Side-chain swaps in a minibinder against a MaoC family dehydratase

The target is a MaoC family dehydratase from an unclassified Sphingobium.

Target sequence: MAGNDIVYFEDIAIGDRFDFGPLTLSREESIAFAAEFDPQPFHLTDEAAAQTHFGAIAASGWHTTALFMKMFVAAMQKEPGRQAASLGAIGVDELRWLRPVRPGDTLRGTNEVIEKTASKTRPEMGIVRNKVTIYNQDHKPVLTMIPIAMWRTRPV

Starting binder sequence: SPPSSRRRFIFFFVNLNDANAVDVDDWVDVAAEVFDDDGLDDDFLDALREALRRELARARRRPGSFFRFFPVTSGGRTVTVVLIAFS

A model of the two together, with the target as the first chain:
């Protein structure tokens, strides 16, 4: 029975995909994040943003990137009794912020496995690259990236 | 000569609800393997381990999301770590 409810590195296939979200970004959360971590005026006030090419207040791209993890965790928790042997991600490749995210936007997205490699250094772990795309409520992509995830291999 | 492009950021996405998921030594060893072309020497990796242990301890003491940017510097090399932890 041990391991029947756990998804290990060996259980992952290239092309595996799942959806995450929705999540609505509040104005208060957007401003609070930016005030601490990306305090450019166009993330903080309507007046400053109106003076820029954004035209209206925009969320920090770093905030959108962090919200991926929140949505990812929530999606994993929708399967009670089934547990991923995921250890998180150790980096991202090809991060692109494609479109402004506005306070009040609703985000959702997809995660697709595009590469898997057993770790040479830690044979009890595998490395999985995932293509992530996040969309807004109008189905327009706002972010793409390739998180580099670590997964446990099945115990022998 | 060093590669023409070297990472300035390393991201750690951590689910703190999984108490068995976070082993800093395993993470740093696999990160060194994955980013082998970036010239992360042993002194840098030790500094990264120490900083990650410190920041993860802080994250575990706080309910909810934990987001931090922190530098790790060794031998003239600085990498900004983006730690995103969720509990």
């Amino acid at each position: 029975m041990a391991g029947n409810d756990i998804v290990y590195f060996e259980d992952i296939a290239i092309g595996d995909r799942f959806d995450f979200g929705p999540l609505t970004l509040s104005r208060e959360e957007s401003i609070a994040f930016a005030a601490e971590f990306d305090p450019q005026p166009f993330h903080l006030t309507d007046e400053a943003a109106a003076q820029t090419h954004f035209g209206a207040i925009a969320a920090s791209g770093w905030h959108t990137t962090a919200l991926f993890m929140k949505m990812f965790v929530a999606a994993m928790q929708k399967e009670p009794g089934r547990q991923a042997a995921s250890l998180g991600a150790i980096g991202v490749d090809e991060l692109r912020w494609l479109r402004p995210v506005r306070p009040g936007d609703t985000l959702r997205g997809t995660n697709e496995v595009i590469e898997k490699t057993a770790s040479k250094t830690r044979p009890e772990m595998g490395i999985v690259r995932n293509k992530v795309t996040i969309y807004n409520q109008d189905h327009k992509p706002v972010l793409t990236m390739i998180p580099i995830a670590m997964w446990r291999t099945r115990p022998v | 000569s060093p590669p023409s492009s070297r990472r300035r950021f390393i991201f750690f996405f951590v689910n703190l609800n999984d108490a068995n998921a976070v082993d800093v030594d395993d993470w740093v060893d696999v990160a060194a393997e994955v980013f082998d072309d970036d010239g992360l020497d042993d002194d840098f990796l030790d500094a990264l381990r120490e900083a990650l242990r410190r920041e993860l301890a802080r994250a575990r003491r706080r309910p909810g999301s934990f987001f931090r940017f922190f530098p790790v510097t060794s031998g003239g090399r600085t990498v900004t770590v983006v730690l995103i932890a969720f509990s």

All structures and binding outcomes here are model predictions, so experiments might show something different.

The first candidate, D29S/V30F/F67M, is predicted to bind more weakly than the starting design, which remains the parent. It cannot be placed reliably on the target. In the parent, binder Asp29 forms a salt bridge with target Arg122, Val30 sits among target Ile90, Arg122, Ile127 and Met150, and Phe67 meets target Phe33, Phe37 and Ala66. Lost charge, crowding or lost aromatic contact could each contribute.

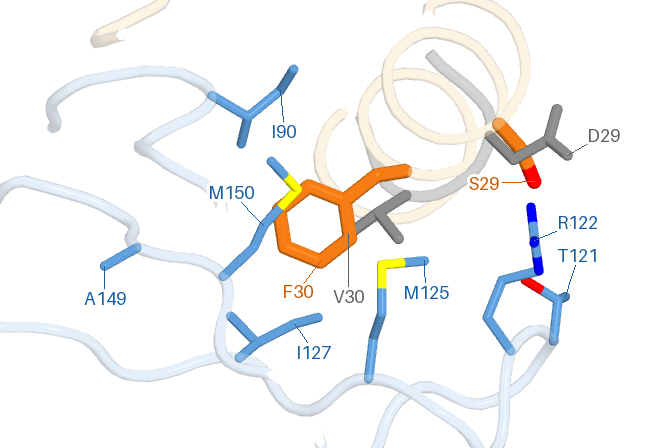
V30F and D29S near target Ile90, Arg122 and Met150, with old side chains gray, new ones orange and target residues blue. The close-ups each come from a single predicted structure, whose polar contacts are dashed; only those that persist from model to model count as bonds in the text.

The N15F/D26T candidate's predicted affinity stays about level with the parent, and it is not adopted. On the binder's first strand, Phe15 gains contact with target Met69, Val73, Leu87 and Gly88. On its first helix, Thr26 replaces a salt bridge to target Arg122 with a hydrogen bond, so a gain and a loss may cancel.

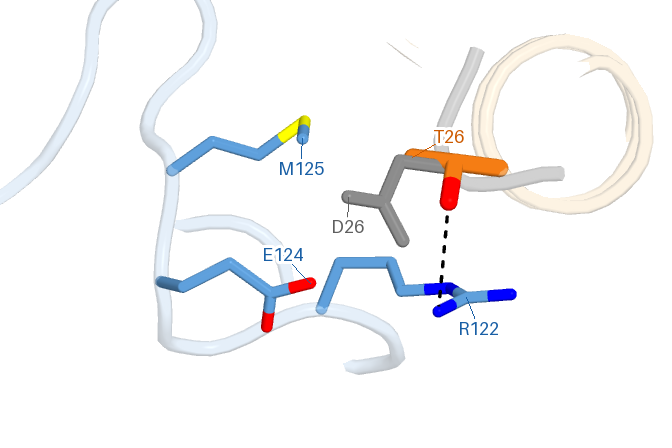
D26T beside target Arg122, Glu124 and Met125.

For I10F, the computed effect on binding is favorable, and this candidate becomes the parent. Binder Ile10, on the first strand, only grazes target Ile90, and Phe10 has no lasting target contact. Binder Phe35 newly reaches target Gly91, so the benefit may be indirect.

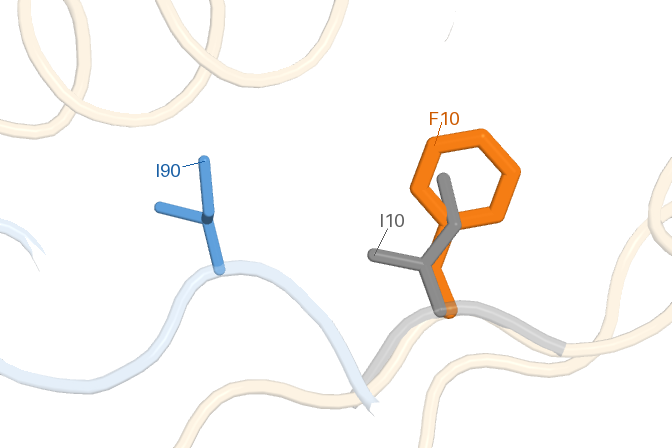
I10F beside target Ile90.

In the F67I/I84F candidate, modelled binding is weaker than in the parent. On the binder's second strand, Ile67 only brushes target Phe33, Phe37 and Ala66, where the ring had rested. On its third, Phe84 keeps the isoleucine's contacts with target Ala66 and Met69. The lost aromatic packing is a plausible cause, though neither swap is tested alone.

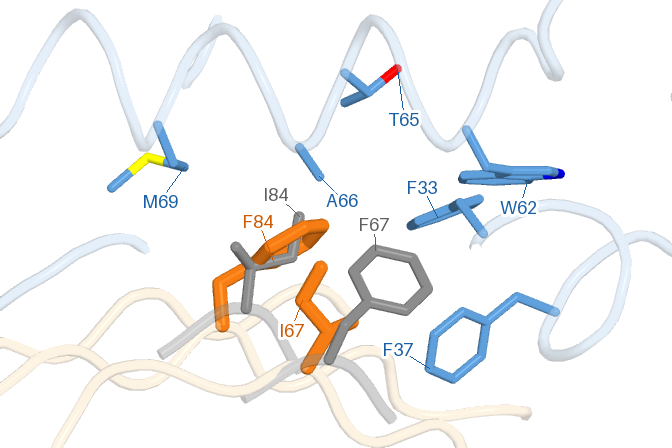
F67I and I84F near target Phe33, Phe37, Ala66 and Met69.

The R54A/F66Y candidate's affinity is expected to rise above the parent's, and both swaps are kept. Neither binder position, 54 in the second helix or 66 in a loop, holds a target contact before or after. Binder Phe13 gains contact with target Met145, but the contacts offer no direct explanation.

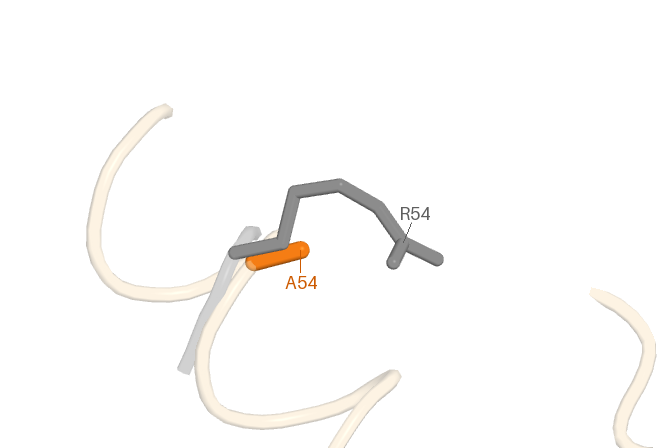
R54A, with no target residue near enough to draw.

The predicted effect of F13S/D29Y/V30Y on binding is strongly unfavorable. No dependable bound arrangement emerges. In the parent, binder Phe13 pairs its backbone with target Ala89 and sets its ring among target Phe68, Met69, Val92 and Met145. Serine probably leaves that hydrophobic site unfilled, while the tyrosines remove a salt bridge to target Arg122 and may crowd the helix interface.

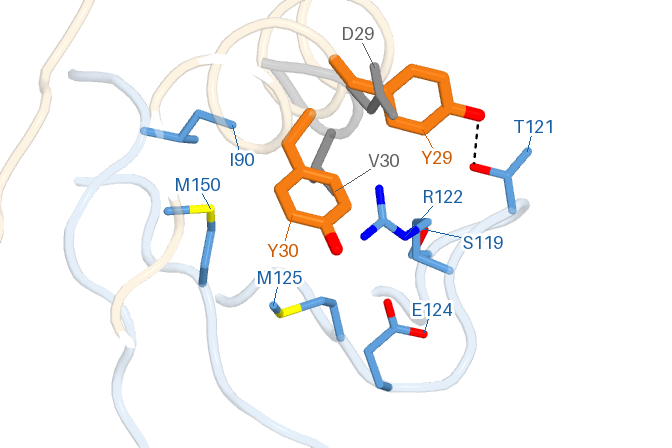
V30Y and D29Y near target Ile90, Arg122 and Met150.

With F69T/I84P, binding is predicted to be far weaker than in the parent, and the binder's placement becomes uncertain. The parent's Phe69 lies against target Trp62, and its Ile84 against target Ala66 and Met69. Threonine offers less nonpolar surface, and proline, lacking a backbone NH, may disrupt the third strand.

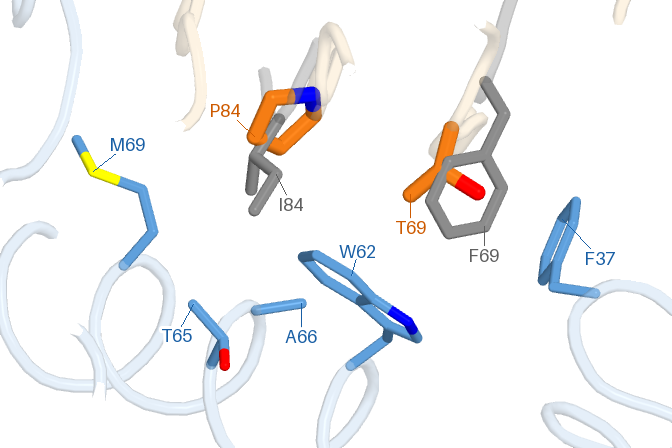
I84P and F69T near target Trp62, Ala66 and Met69.

The S4P/R58E candidate's computed affinity rises above the parent's, and it is carried forward. Binder positions 4, in a loop, and 58, in the second helix, have no persistent target contact in either form. A stiffer loop or altered charge might help, but the contacts do not explain the gain.

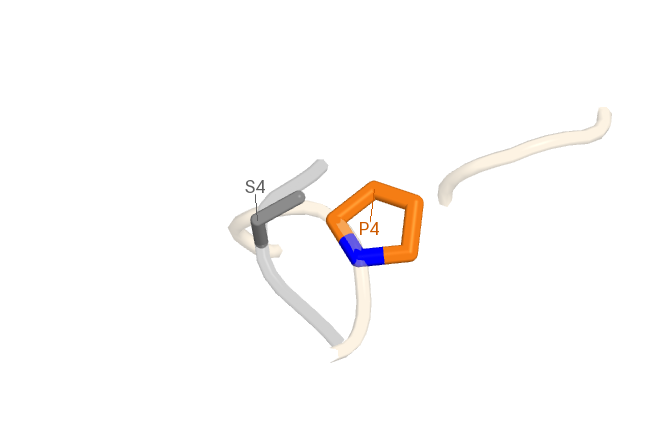
S4P, with no target residue close enough to show.

For F35Y/F86M, the binding prediction is favorable, giving a new parent. On the binder's first helix, Tyr35 gives up contact with target Ile148 but hydrogen-bonds to the backbone of target Ile90, presumably through its added hydroxyl. On the third strand, flexible Met86 keeps target Met69 and Lys70 and also reaches Val73. Either swap could contribute.

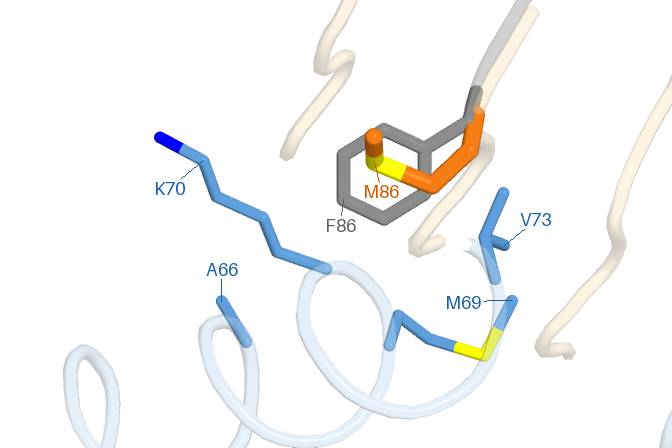
F86M near target Met69, Lys70 and Val73.

In the F12Y/V30T candidate, modelled binding is much weaker than in the parent. Binder Tyr12 still rests against target Ile90. Binder Thr30 hydrogen-bonds to target Arg122 and meets Leu87, but loses the valine's contacts with target Ile90 and Ile127. This suggests that a polar group suits the hydrophobic patch poorly, although both swaps add one.

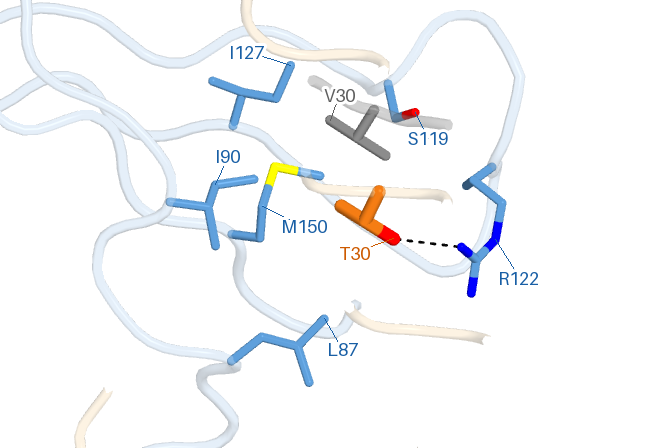
V30T among target Leu87, Ile90, Arg122, Ile127 and Met150.

The R7L/V82Q candidate's predicted affinity sinks far below the parent's, and no trustworthy complex is obtained. Leucine cannot reproduce the salt bridge from binder loop residue Arg7 to target Asp93. Glutamine puts a polar amide where binder Val82, on the third strand, meets target Trp62. Both changes may be costly.

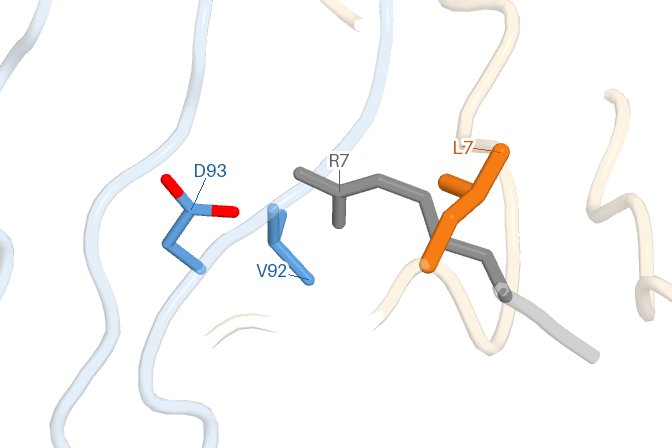
R7L beside target Val92 and Asp93.

The computed effect of V14E/F69M on binding is unfavorable. Binder Glu14, like the valine, only skims target Met69, Leu87 and Gly88, and binder Met69 retains contact with target Trp62. These contacts leave the decline unexplained, though a charge near nonpolar residues or the loss of a ring could matter.

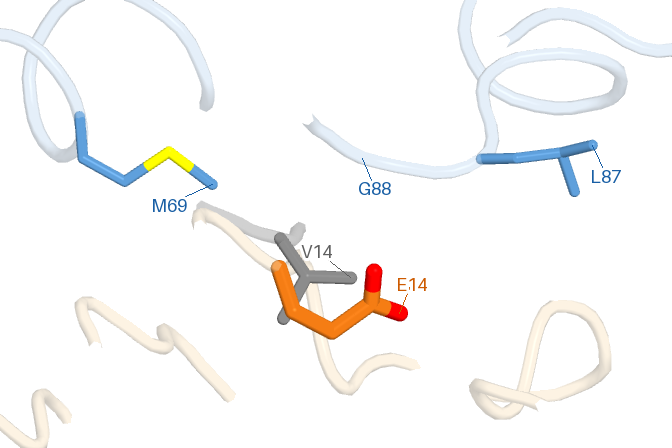
V14E near target Met69, Leu87 and Gly88.

With M86F alone, binding is predicted to be far weaker than in the parent. Binder Phe86 touches target Lys70 and Val73 but loses target Met69, and binder Val82 loses target Trp62. In this parent, the rigid ring may seat the third strand less well than methionine does.

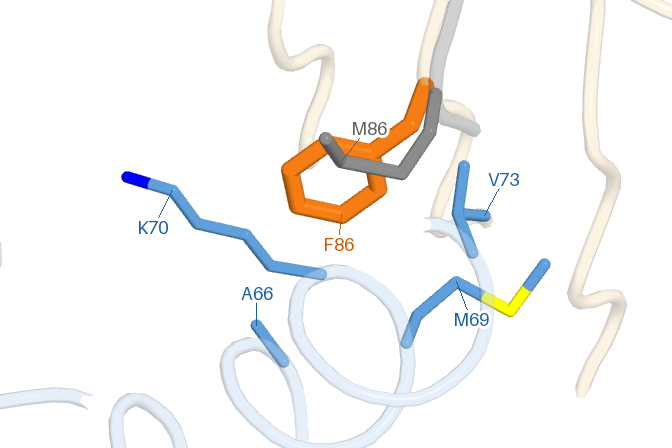
M86F near target Met69, Lys70 and Val73.

The G64D/S65R/M86F candidate's expected affinity rises above the parent's, and all three swaps are kept. In the binder loop, Asp64 has no stable target contact, but Arg65 forms a salt bridge with target Glu36. Neighboring Tyr66 now meets target Phe33 and Ala66 and hydrogen-bonds to target His63. Binder Phe86 holds target Met69 and Lys70 while losing Val73. Since M86F alone is harmful in the same parent, the loop swaps probably outweigh or remove its cost.

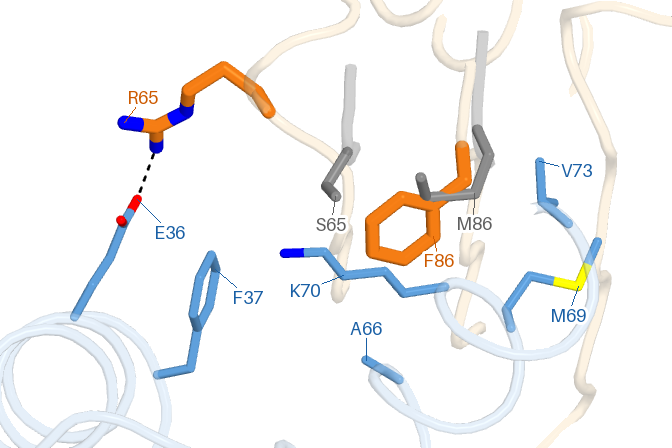
M86F and S65R with target Glu36, Met69, Lys70 and Val73.

For F12M/N15T, the binding prediction is strongly unfavorable. On the binder's first strand, Met12 makes only glancing contact with target Ile90, where Phe12 had rested, and Thr15 loses the asparagine's contact with target Val73. Binder Trp27 and Tyr35 also lose their hydrogen bonds to the target backbone, suggesting that the disturbance spreads to the helix.

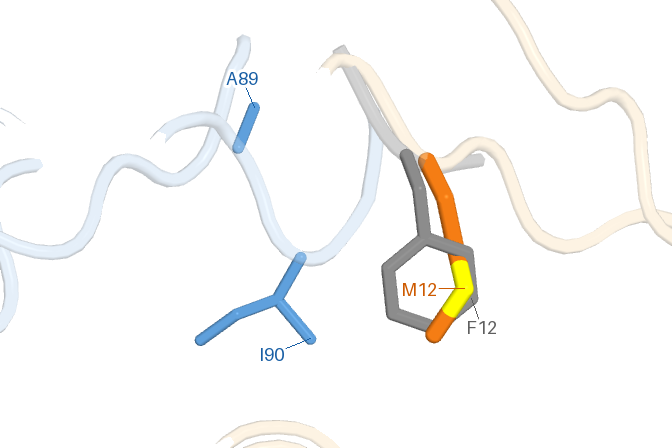
F12M beside target Ala89 and Ile90.

In the F9M/N17F candidate, computed binding is far weaker than in the parent. Binder Met9, on the first strand, still meets target Trp62, while loop residue Phe17 loses the asparagine's faint contacts with target Val73 and Gln77. Binder Tyr35 loses its hydrogen bond to target Ile90. That loss, or the missing ring beside Trp62, may contribute.

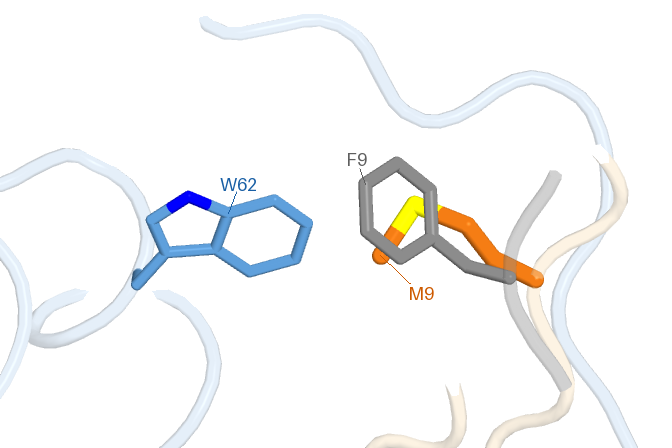
F9M beside target Trp62.

The best design is the parent formed by G64D/S65R/M86F, which is predicted to bind far better than the start and has a confidently modelled interface. It carries S4P/I10F/F35Y/R54A/R58E/G64D/S65R/F66Y, with position 86 back at its original phenylalanine.

Final binder sequence: SPPPSRRRFFFFFVNLNDANAVDVDDWVDVAAEVYDDDGLDDDFLDALREALRAELAEARRRPDRYFRFFPVTSGGRTVTVVLIAFS

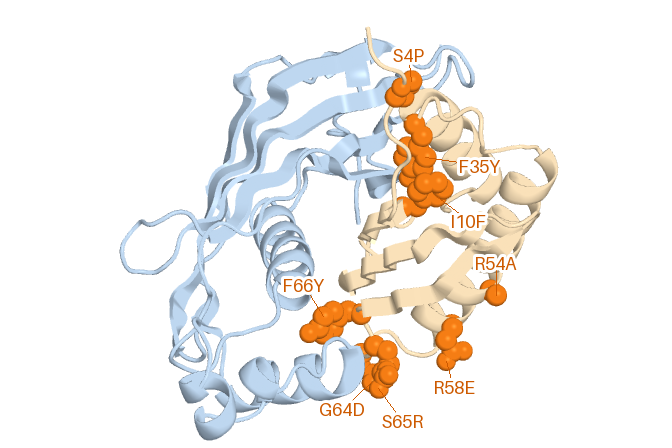
The final complex, with the target pale blue, the binder pale orange and side chains that differ from the start as orange spheres.

The predictions favor an aromatic first strand, with binder Phe11 and Phe13 pairing backbones with target Gly91 and Ala89, Phe9 against target Trp62, and Phe12 against target Ile90. On the binder helix, they favor compact, nonpolar Val30 and Val34 near target Ile127, acidic residues facing target Arg122, and Tyr35 bonding to the backbone of target Ile90. Binder Phe67, Phe69, Val82 and Ile84 cover the hydrophobic surface around target Phe37, Trp62 and Met69, while methionine or phenylalanine can serve at binder position 86, depending on context. In the loops, the favored design pairs Arg7 and Arg65 with target Asp93 and Glu36, and Tyr66 with target His63.

Most of these preferences are inferred from combined swaps or from contacts alone. With that limit, the predictions argue against removing the binder's rings at 9, 12, 13, 67 and 69, placing bulky or polar residues at 30, putting proline in the third strand, or giving up the charge at 7.